Side-chain swaps in a minibinder for UPF0102 protein KHW56_06805

The target is UPF0102 protein KHW56_06805 from Bacillota, possibly a single domain of it: MNALGRFGEDHAARWLQESGCTVLERGWRFGHGEIDLIILDGEDLAFVEVKTRSPDYLVRPAEAVGPAKRRKLIETALYYTMEHPEYSGYQPRFDVMEIVAQPADGSWSILEQTYWKGAFDVNGSL

The starting binder is: RRRAIVLVKIQPLAPGSEDFELVRYERDDAGELRPAMTWRLYADFRGIADRYLARARERWPGLEIREIR

A model of the two together, with the target as the first chain:
């Protein structure tokens, strides 16, 4: 993961904590799958994909989460809940957080942030 | 508190739909069957669901799997 991606994931985790979520995992892996963040948001267990880009990108992050990536995320999430039965009372949800950032004096400055809850289930907006 | 998963149902989201839900059930302290977790999935994820169910039988001995039409 490059410096921009690391910045975006660190920012997303902190933002979600400050928004009242509990961050359970960062970079959780099973087989060939990885989930950027796993959180509790009220009664939901959310699997969050963090997409960080510069302003030069032409493709929207939600559009960039293609079918193969979605299948991998869903399968990895199913196995997470098998490994962690303590979360059985929570409703699973798949989220996307887009962060647009540019360099600013040795760090990054966030230009935009959009958080789509439930972005790619049958009830999702995308 | 940890309860054993005792049943998984896989069923269409609506009559005739190829999109489906996968619902995990456990028994509470009173012995009542309760839905614990629901996944709503597009039809093209059925292969993932089938692989998950095969592994779930190994993870939870005695697990019942029901397909509802």
């Amino acid at each position: 993961m490059n410096a921009l991606g690391r910045f975006g994931e660190d920012h997303a985790a902190r933002w979600l904590q400050e928004s009242g979520c509990t961050v359970l995992e960062r970079g959780w892996r099973f087989g060939h799958g990885e989930i950027d963040l796993i959180i509790l948001d009220g009664e939901d267990l959310a699997f969050v994909e963090v997409k960080t880009r510069s302003p030069d990108y032409l493709v929207r992050p939600a559009e960039a989460v293609g079918p193969a990536k979605r299948r991998k995320l869903i399968e990895t999430a199913l196995y997470y809940t098998m490994e962690h039965p303590e979360y059985s009372g929570y409703q699973p949800r798949f989220d996307v957080m887009e962060i647009v950032a540019q360099p600013a004096d040795g760090s990054w400055s966030i230009l935009e942030q959009t958080y789509w809850k439930g972005a790619f289930d049958v009830n999702g907006s995308l | 508190r940890r309860r054993a998963i005792v049943l998984v149902k896989i069923q269409p989201l609506a009559p005739g739909s190829e999109d489906f839900e996968l619902v995990r059930y456990e028994r509470d302290d009173a012995g009542e069957l309760r839905p614990a977790m629901t996944w709503r999935l597009y039809a093209d994820f059925r292969g993932i669901a089938d692989r998950y169910l095969a592994r779930a039988r190994e993870r939870w001995p005695g697990l019942e799997i029901r397909e509802i039409r």

All structures and effects here are computed from models of the binding interface, not measured.

Problem 1. Does swapping the binder's strand residues Glu26 to Gln and Arg40 to Trp cost any predicted binding?

Solution. Yes, a great deal. In the parent, meaning the best design so far, Glu26 grazes target Ser88 and Arg40 rests against target Val122. The new design has no reliable placement on the target, so neither swap can be singled out. Both are dropped.

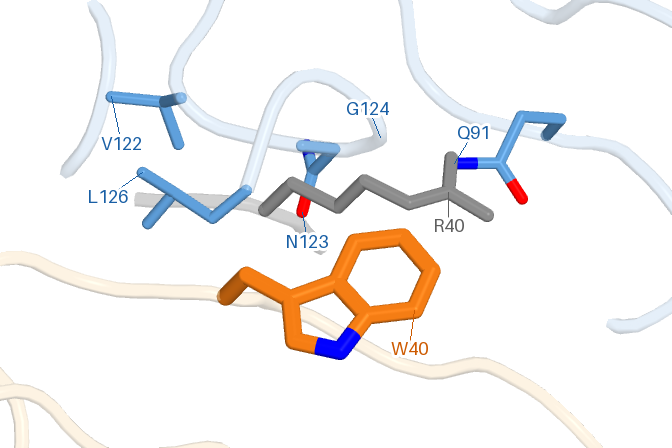
Arg40 to Trp near target Gln91, Val122 and Asn123, with the old side chain gray, the new one orange and the target's residues blue. Only one of the repeated predictions is pictured each time, with dashes for its possible hydrogen bonds; the text follows the consensus of the predictions, so the two can differ.

Problem 2. What does Arg55 to Ala, in the binder's helix, do to predicted affinity?

Solution. Nothing meaningful. Alanine touches target Tyr79 and Met82 just as arginine does, suggesting that the long, charged end adds little. The parent stays.

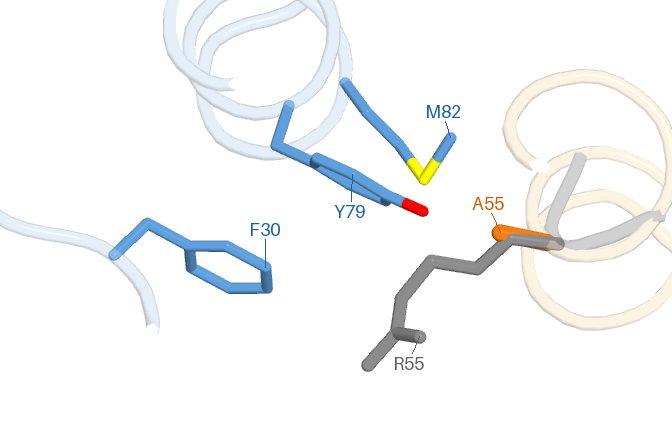
Arg55 to Ala, with target Phe30, Tyr79 and Met82.

Problem 3. Is the target predicted to be bound less tightly after Met37 to Phe, in the binder's third strand?

Solution. No, more tightly. Phenylalanine keeps methionine's contacts with target Thr81, Ser88 and Pro92 and also reaches Tyr87. Binder Ala36 gains a backbone hydrogen bond with target Gly89, though binder Arg24 loses its hold on the Thr81 side chain. The rigid ring probably fills this site better and helps seat the strand. This design becomes the parent.

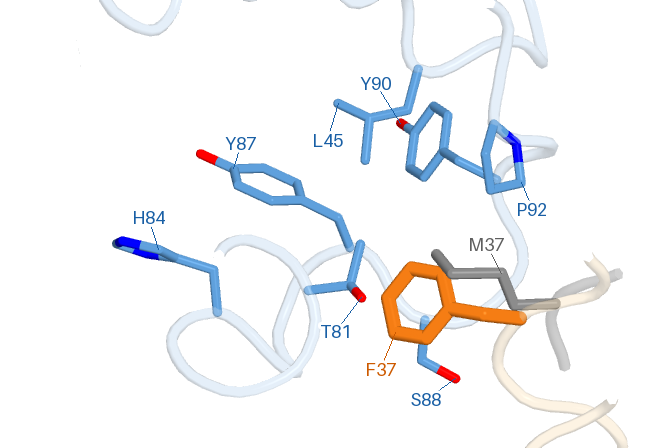
Met37 to Phe, with target Thr81, Tyr87, Ser88 and Pro92.

Problem 4. Were the binder to carry Phe45 to Thr in its helix, how would it fare against the parent?

Solution. Likely better. Phenylalanine lies against target Arg70, Arg71 and Ile74, whereas threonine meets only Arg71. However, binder Tyr42 gains a hydrogen bond to the backbone of target Phe120, and binder Asp44 settles against Arg71. Removing the ring may let these neighbours fit more closely. The swap is kept.

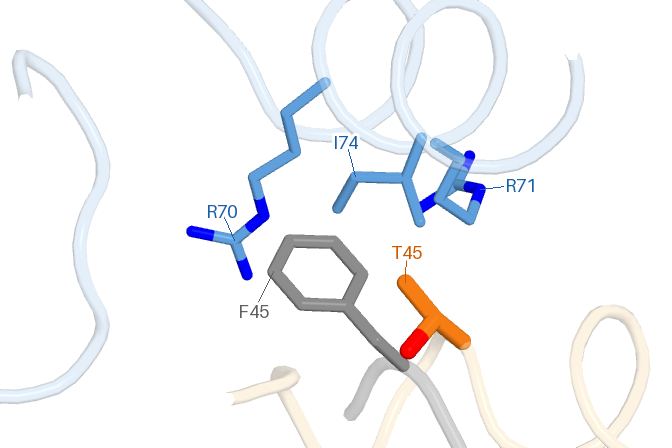
Phe45 to Thr, with target Arg70, Arg71 and Ile74.

Problem 5. Does taking that same binder position from Thr45 to Val cost any predicted binding?

Solution. No, binding holds. The similarly shaped valine also touches target Arg71. Binder Tyr42 loses its bond to target Phe120, while binder Arg59 gains a salt bridge with target Glu83. Small size seems to matter more here than the hydroxyl. Threonine stays.

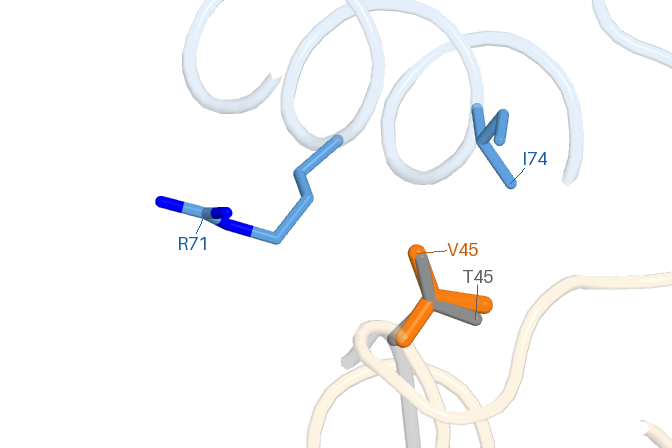
Thr45 to Val, with target Arg71 and Ile74.

Problem 6. What does Trp39 to Tyr, in the binder's third strand, do to predicted affinity?

Solution. It lowers it. Tryptophan nestles among target Phe47, Ala77, Leu78, Thr81, Pro92 and Phe94. Tyrosine keeps Leu78, Pro92 and Phe94 and hydrogen bonds to Thr81 and the Ala77 backbone, but misses Phe47. Polar bonds apparently cannot replace the larger ring in this mostly nonpolar pocket. The swap is dropped.

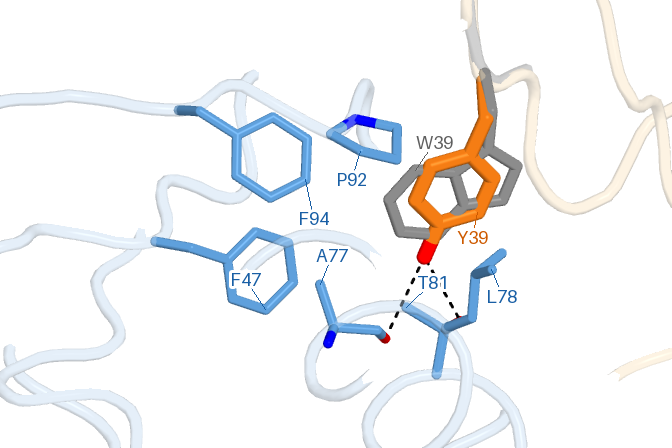
Trp39 to Tyr, with target Phe47, Ala77, Leu78, Thr81, Pro92 and Phe94.

Problem 7. Is the target predicted to be bound less tightly after the binder's strand residue Phe37 goes to Tyr?

Solution. Yes, much less tightly. Tyrosine hydrogen bonds to target Thr81 and touches Tyr90 instead of Tyr87. The backbone bond between binder Ala36 and target Gly89 disappears, as does binder Arg24's bond to the Thr81 backbone. Accommodating the hydroxyl probably unsettles the strand. Phenylalanine stays.

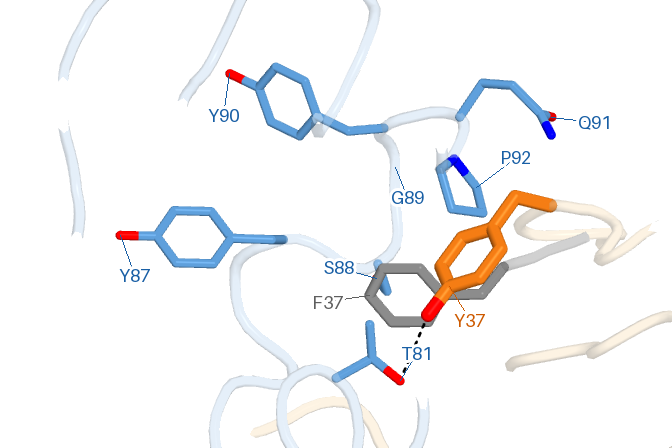
Phe37 to Tyr, with target Thr81, Tyr87, Ser88, Tyr90 and Pro92.

Problem 8. Were the binder to carry Asp19 to Glu in a loop, how would it fare against the parent?

Solution. Likely far worse. Aspartate sits against target Val122, while glutamate only brushes Val122 and Asn123. Binder Tyr42 also loses its hydrogen bonds to the backbones of target Phe120 and Asp121. The charge is unchanged, so the extra length may be disturbing the fit along this target loop. The parent stays.

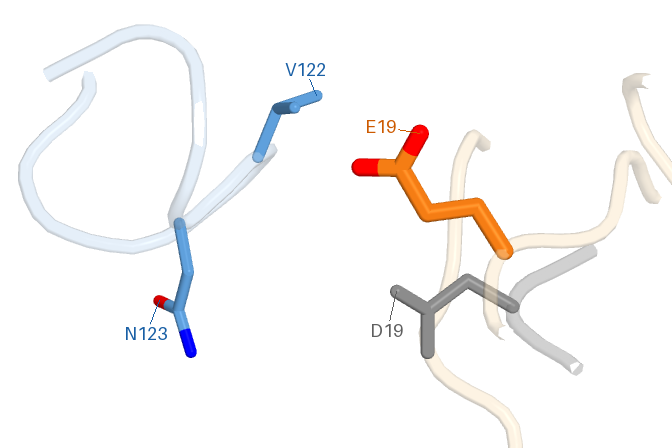
Asp19 to Glu, with target Val122 and Asn123.

Problem 9. Does swapping Tyr42 to Gly in a binder loop, with Gly47 to Asp in the helix, cost any predicted binding?

Solution. No, binding holds. Tyrosine's contacts with target Arg70, Phe120 and Asp121 vanish, leaving only a faint touch on Val122. Position 47, previously without a steady contact, forms a salt bridge to target Arg71 as binder Asp44 loses its own. Gains may offset losses, but the paired swaps cannot be separated. Neither is kept.

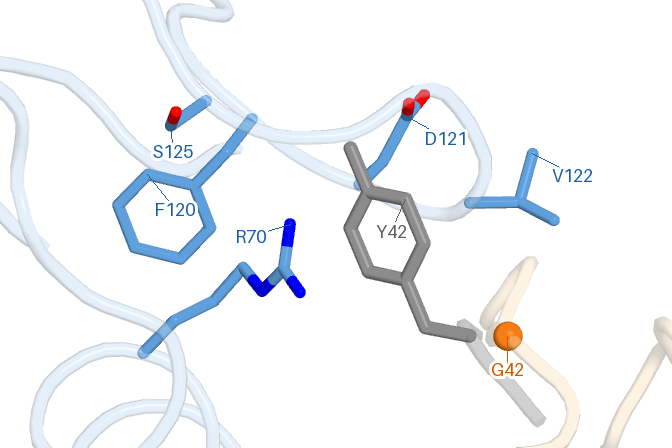
Tyr42 to Gly, with target Arg70, Phe120, Asp121 and Val122.

Problem 10. What do Arg2 to Pro, near the binder's N terminus, and Arg24 to Glu, in its second strand, do to predicted affinity?

Solution. They raise it. Arg2 has no lasting target contact, and proline only skims target Pro85. Glutamate gives up Arg24's hydrogen bond to the backbone of target Thr81, which it now just grazes. These contacts do not explain the gain, and neither swap can claim it alone. Both are carried forward.

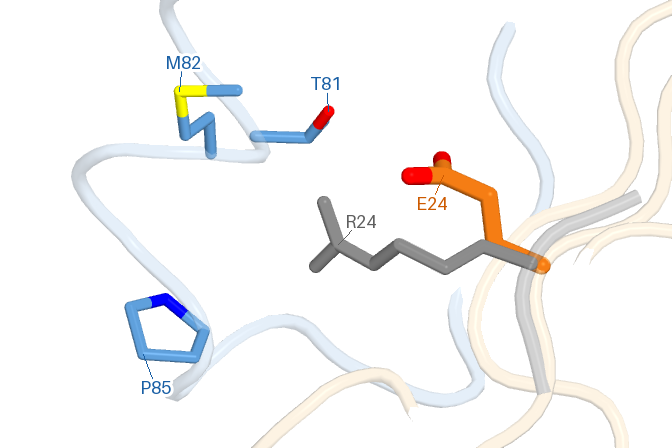
Arg24 to Glu, with target Thr81, Met82 and Pro85.

Problem 11. Is the target predicted to be bound less tightly after the binder swaps Trp39 to Leu in its strand and Trp60 to Met in a loop?

Solution. Yes, far less tightly, with no trustworthy bound arrangement. In the parent, Trp39 fills the pocket by target Phe47 and Phe94, and Trp60 leans on target Met82. An underfilled pocket would agree with the tyrosine result at position 39, though Met60 may share the blame. Both are dropped.

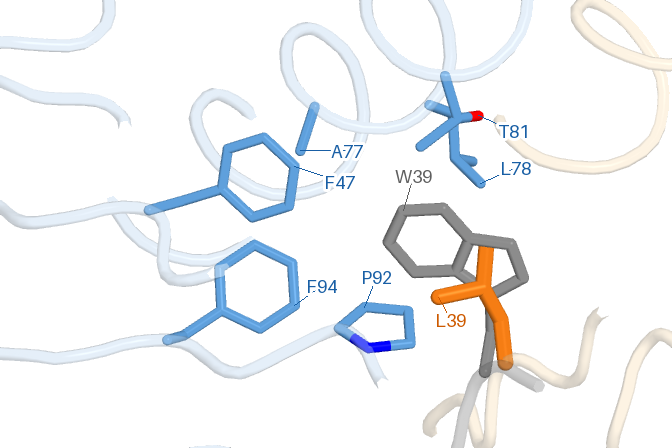
Trp39 to Leu, with target Phe47, Leu78, Pro92 and Phe94.

Problem 12. Were the binder to carry Trp39 to Tyr now, alongside Pro2 and Glu24, how would it fare against the parent?

Solution. Likely worse, as before. Tyrosine hydrogen bonds to target Thr81 and keeps Leu78, Pro92 and Phe94, but loses Phe47 and Ala77. The repeat supports a preference for the larger ring. Tryptophan stays.

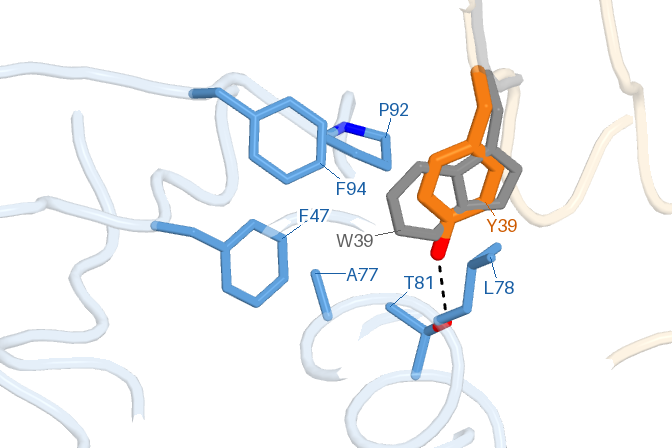
Trp39 to Tyr, with target Phe47, Ala77, Leu78, Thr81, Pro92 and Phe94.

Problem 13. Does swapping Leu13 to Tyr in a binder loop, with Tyr52 to Arg in the helix, cost any predicted binding?

Solution. Yes, heavily, and the binder finds no dependable position. In the parent, Leu13 meets target Val122, and Tyr52 covers target Leu78, Tyr79 and Met82. Crowding the first site or putting a charge on the greasy second one could each be responsible. Neither swap is kept.

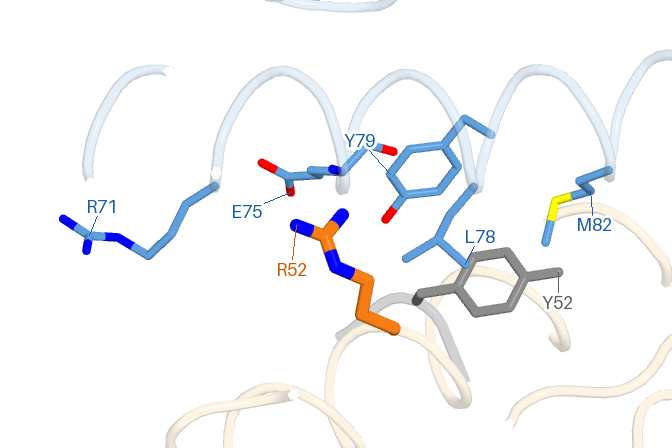
Tyr52 to Arg, overlaid on the parent's pose, with target Leu78, Tyr79 and Met82.

Problem 14. What do the binder swaps Phe37 to Pro, in the strand, and Tyr42 to Ala, in the following loop, do to predicted affinity?

Solution. They lower it sharply. Proline keeps target Ser88 and Pro92 but loses Thr81 and Tyr87, and binder Ala36's backbone bond to target Gly89 breaks. Alanine retains only slight contact with target Val122. Proline suits strands poorly and is a plausible culprit, but losing tyrosine may also count. The parent stays.

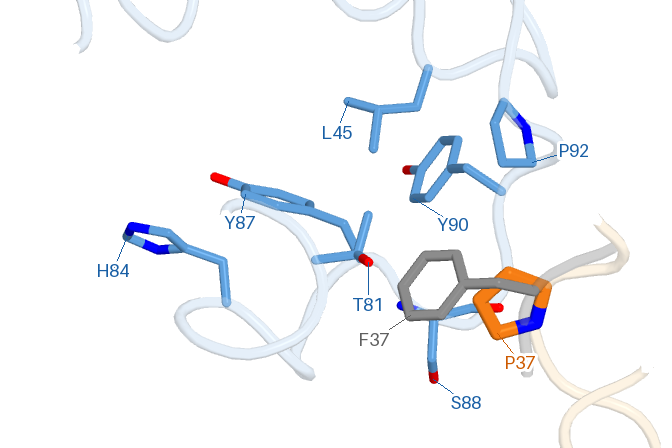
Phe37 to Pro, with target Thr81, Tyr87, Ser88 and Pro92.

Problem 15. Is the target predicted to be bound less tightly after Ala56 to Ser, in the binder's helix?

Solution. No, about equally tightly. Either small side chain makes only glancing contact with target Met82, so the hydroxyl probably has little to change. Alanine stays.

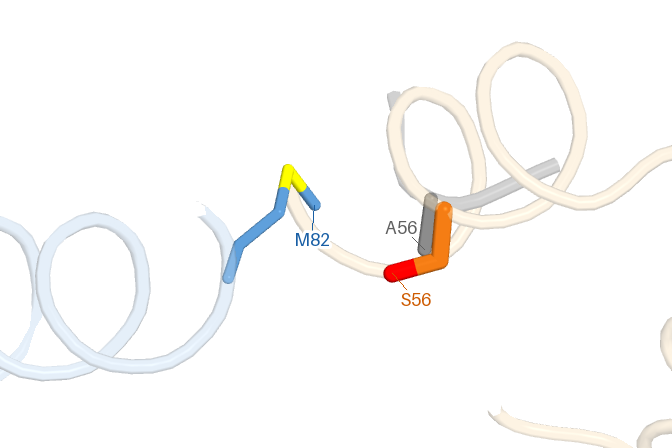
Ala56 to Ser, with target Met82.

Problem 16. Were the binder to carry Asp19 to Val in its loop and Arg51 to Tyr in its helix, how would it fare against the parent?

Solution. Likely far worse. Valine loses aspartate's contact with target Val122, and tyrosine lies against target Glu75 without arginine's salt bridge. The binder shifts, pulling its Leu13 off target Val122 and its Tyr42 off target Arg70. Either swap could be the cause, and both are dropped.

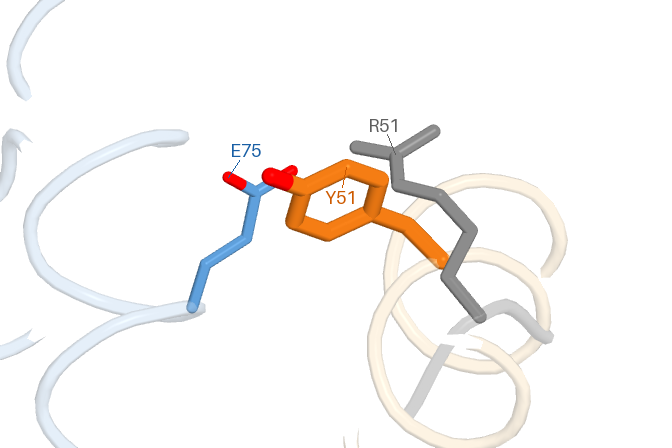
Arg51 to Tyr, with target Glu75.

The best design overall comes from Problem 10 and carries Arg2 to Pro, Arg24 to Glu, Met37 to Phe and Phe45 to Thr. It has a confidently modelled interface and is predicted to bind far better than the start: RPRAIVLVKIQPLAPGSEDFELVEYERDDAGELRPAFTWRLYADTRGIADRYLARARERWPGLEIREIR

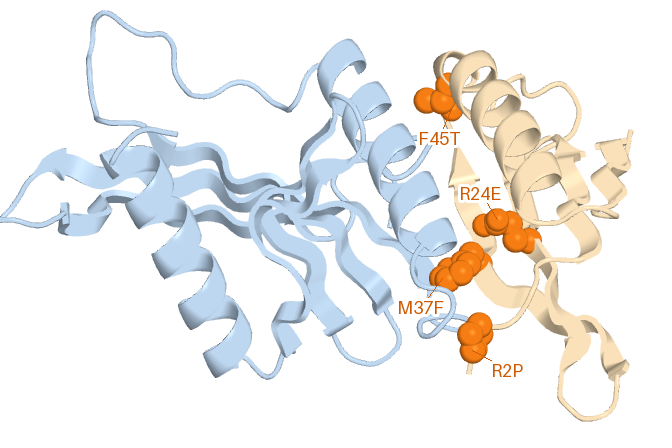
The final complex, with the target pale blue, the binder pale orange and side chains that differ from the start as orange spheres.

Against this target, the predictions favor a binder strand anchored by large aromatic side chains: Trp39 in the pocket around target Phe47 and Phe94, and Phe37 beside target Tyr87 and Pro92. Tyrosine is best avoided at both. Backbone bonds from binder Ala36 and Thr38 to target Gly89 and Gln91 accompany these anchors.

Along the binder's helix, the models prefer a small residue, threonine or valine, over phenylalanine at position 45. The best design also sets Asp44 against target Arg70 and Arg71, Arg51 against target Glu75, and Tyr52 and Trp60 on the surface around target Met82, although none of these is tested alone. Binder positions 55 and 56 tolerate alanine and serine, respectively.

Near target Val122, the predictions favor the short Asp19 over glutamate, with binder Leu13 and Tyr42 alongside, though Tyr42 can be lost when Asp47 is added. Pro2 and Glu24 are favored as a pair. Throughout, fit appears to matter more than added hydrogen bonds, so the swaps to avoid most are those that underfill the pocket or unseat the strand.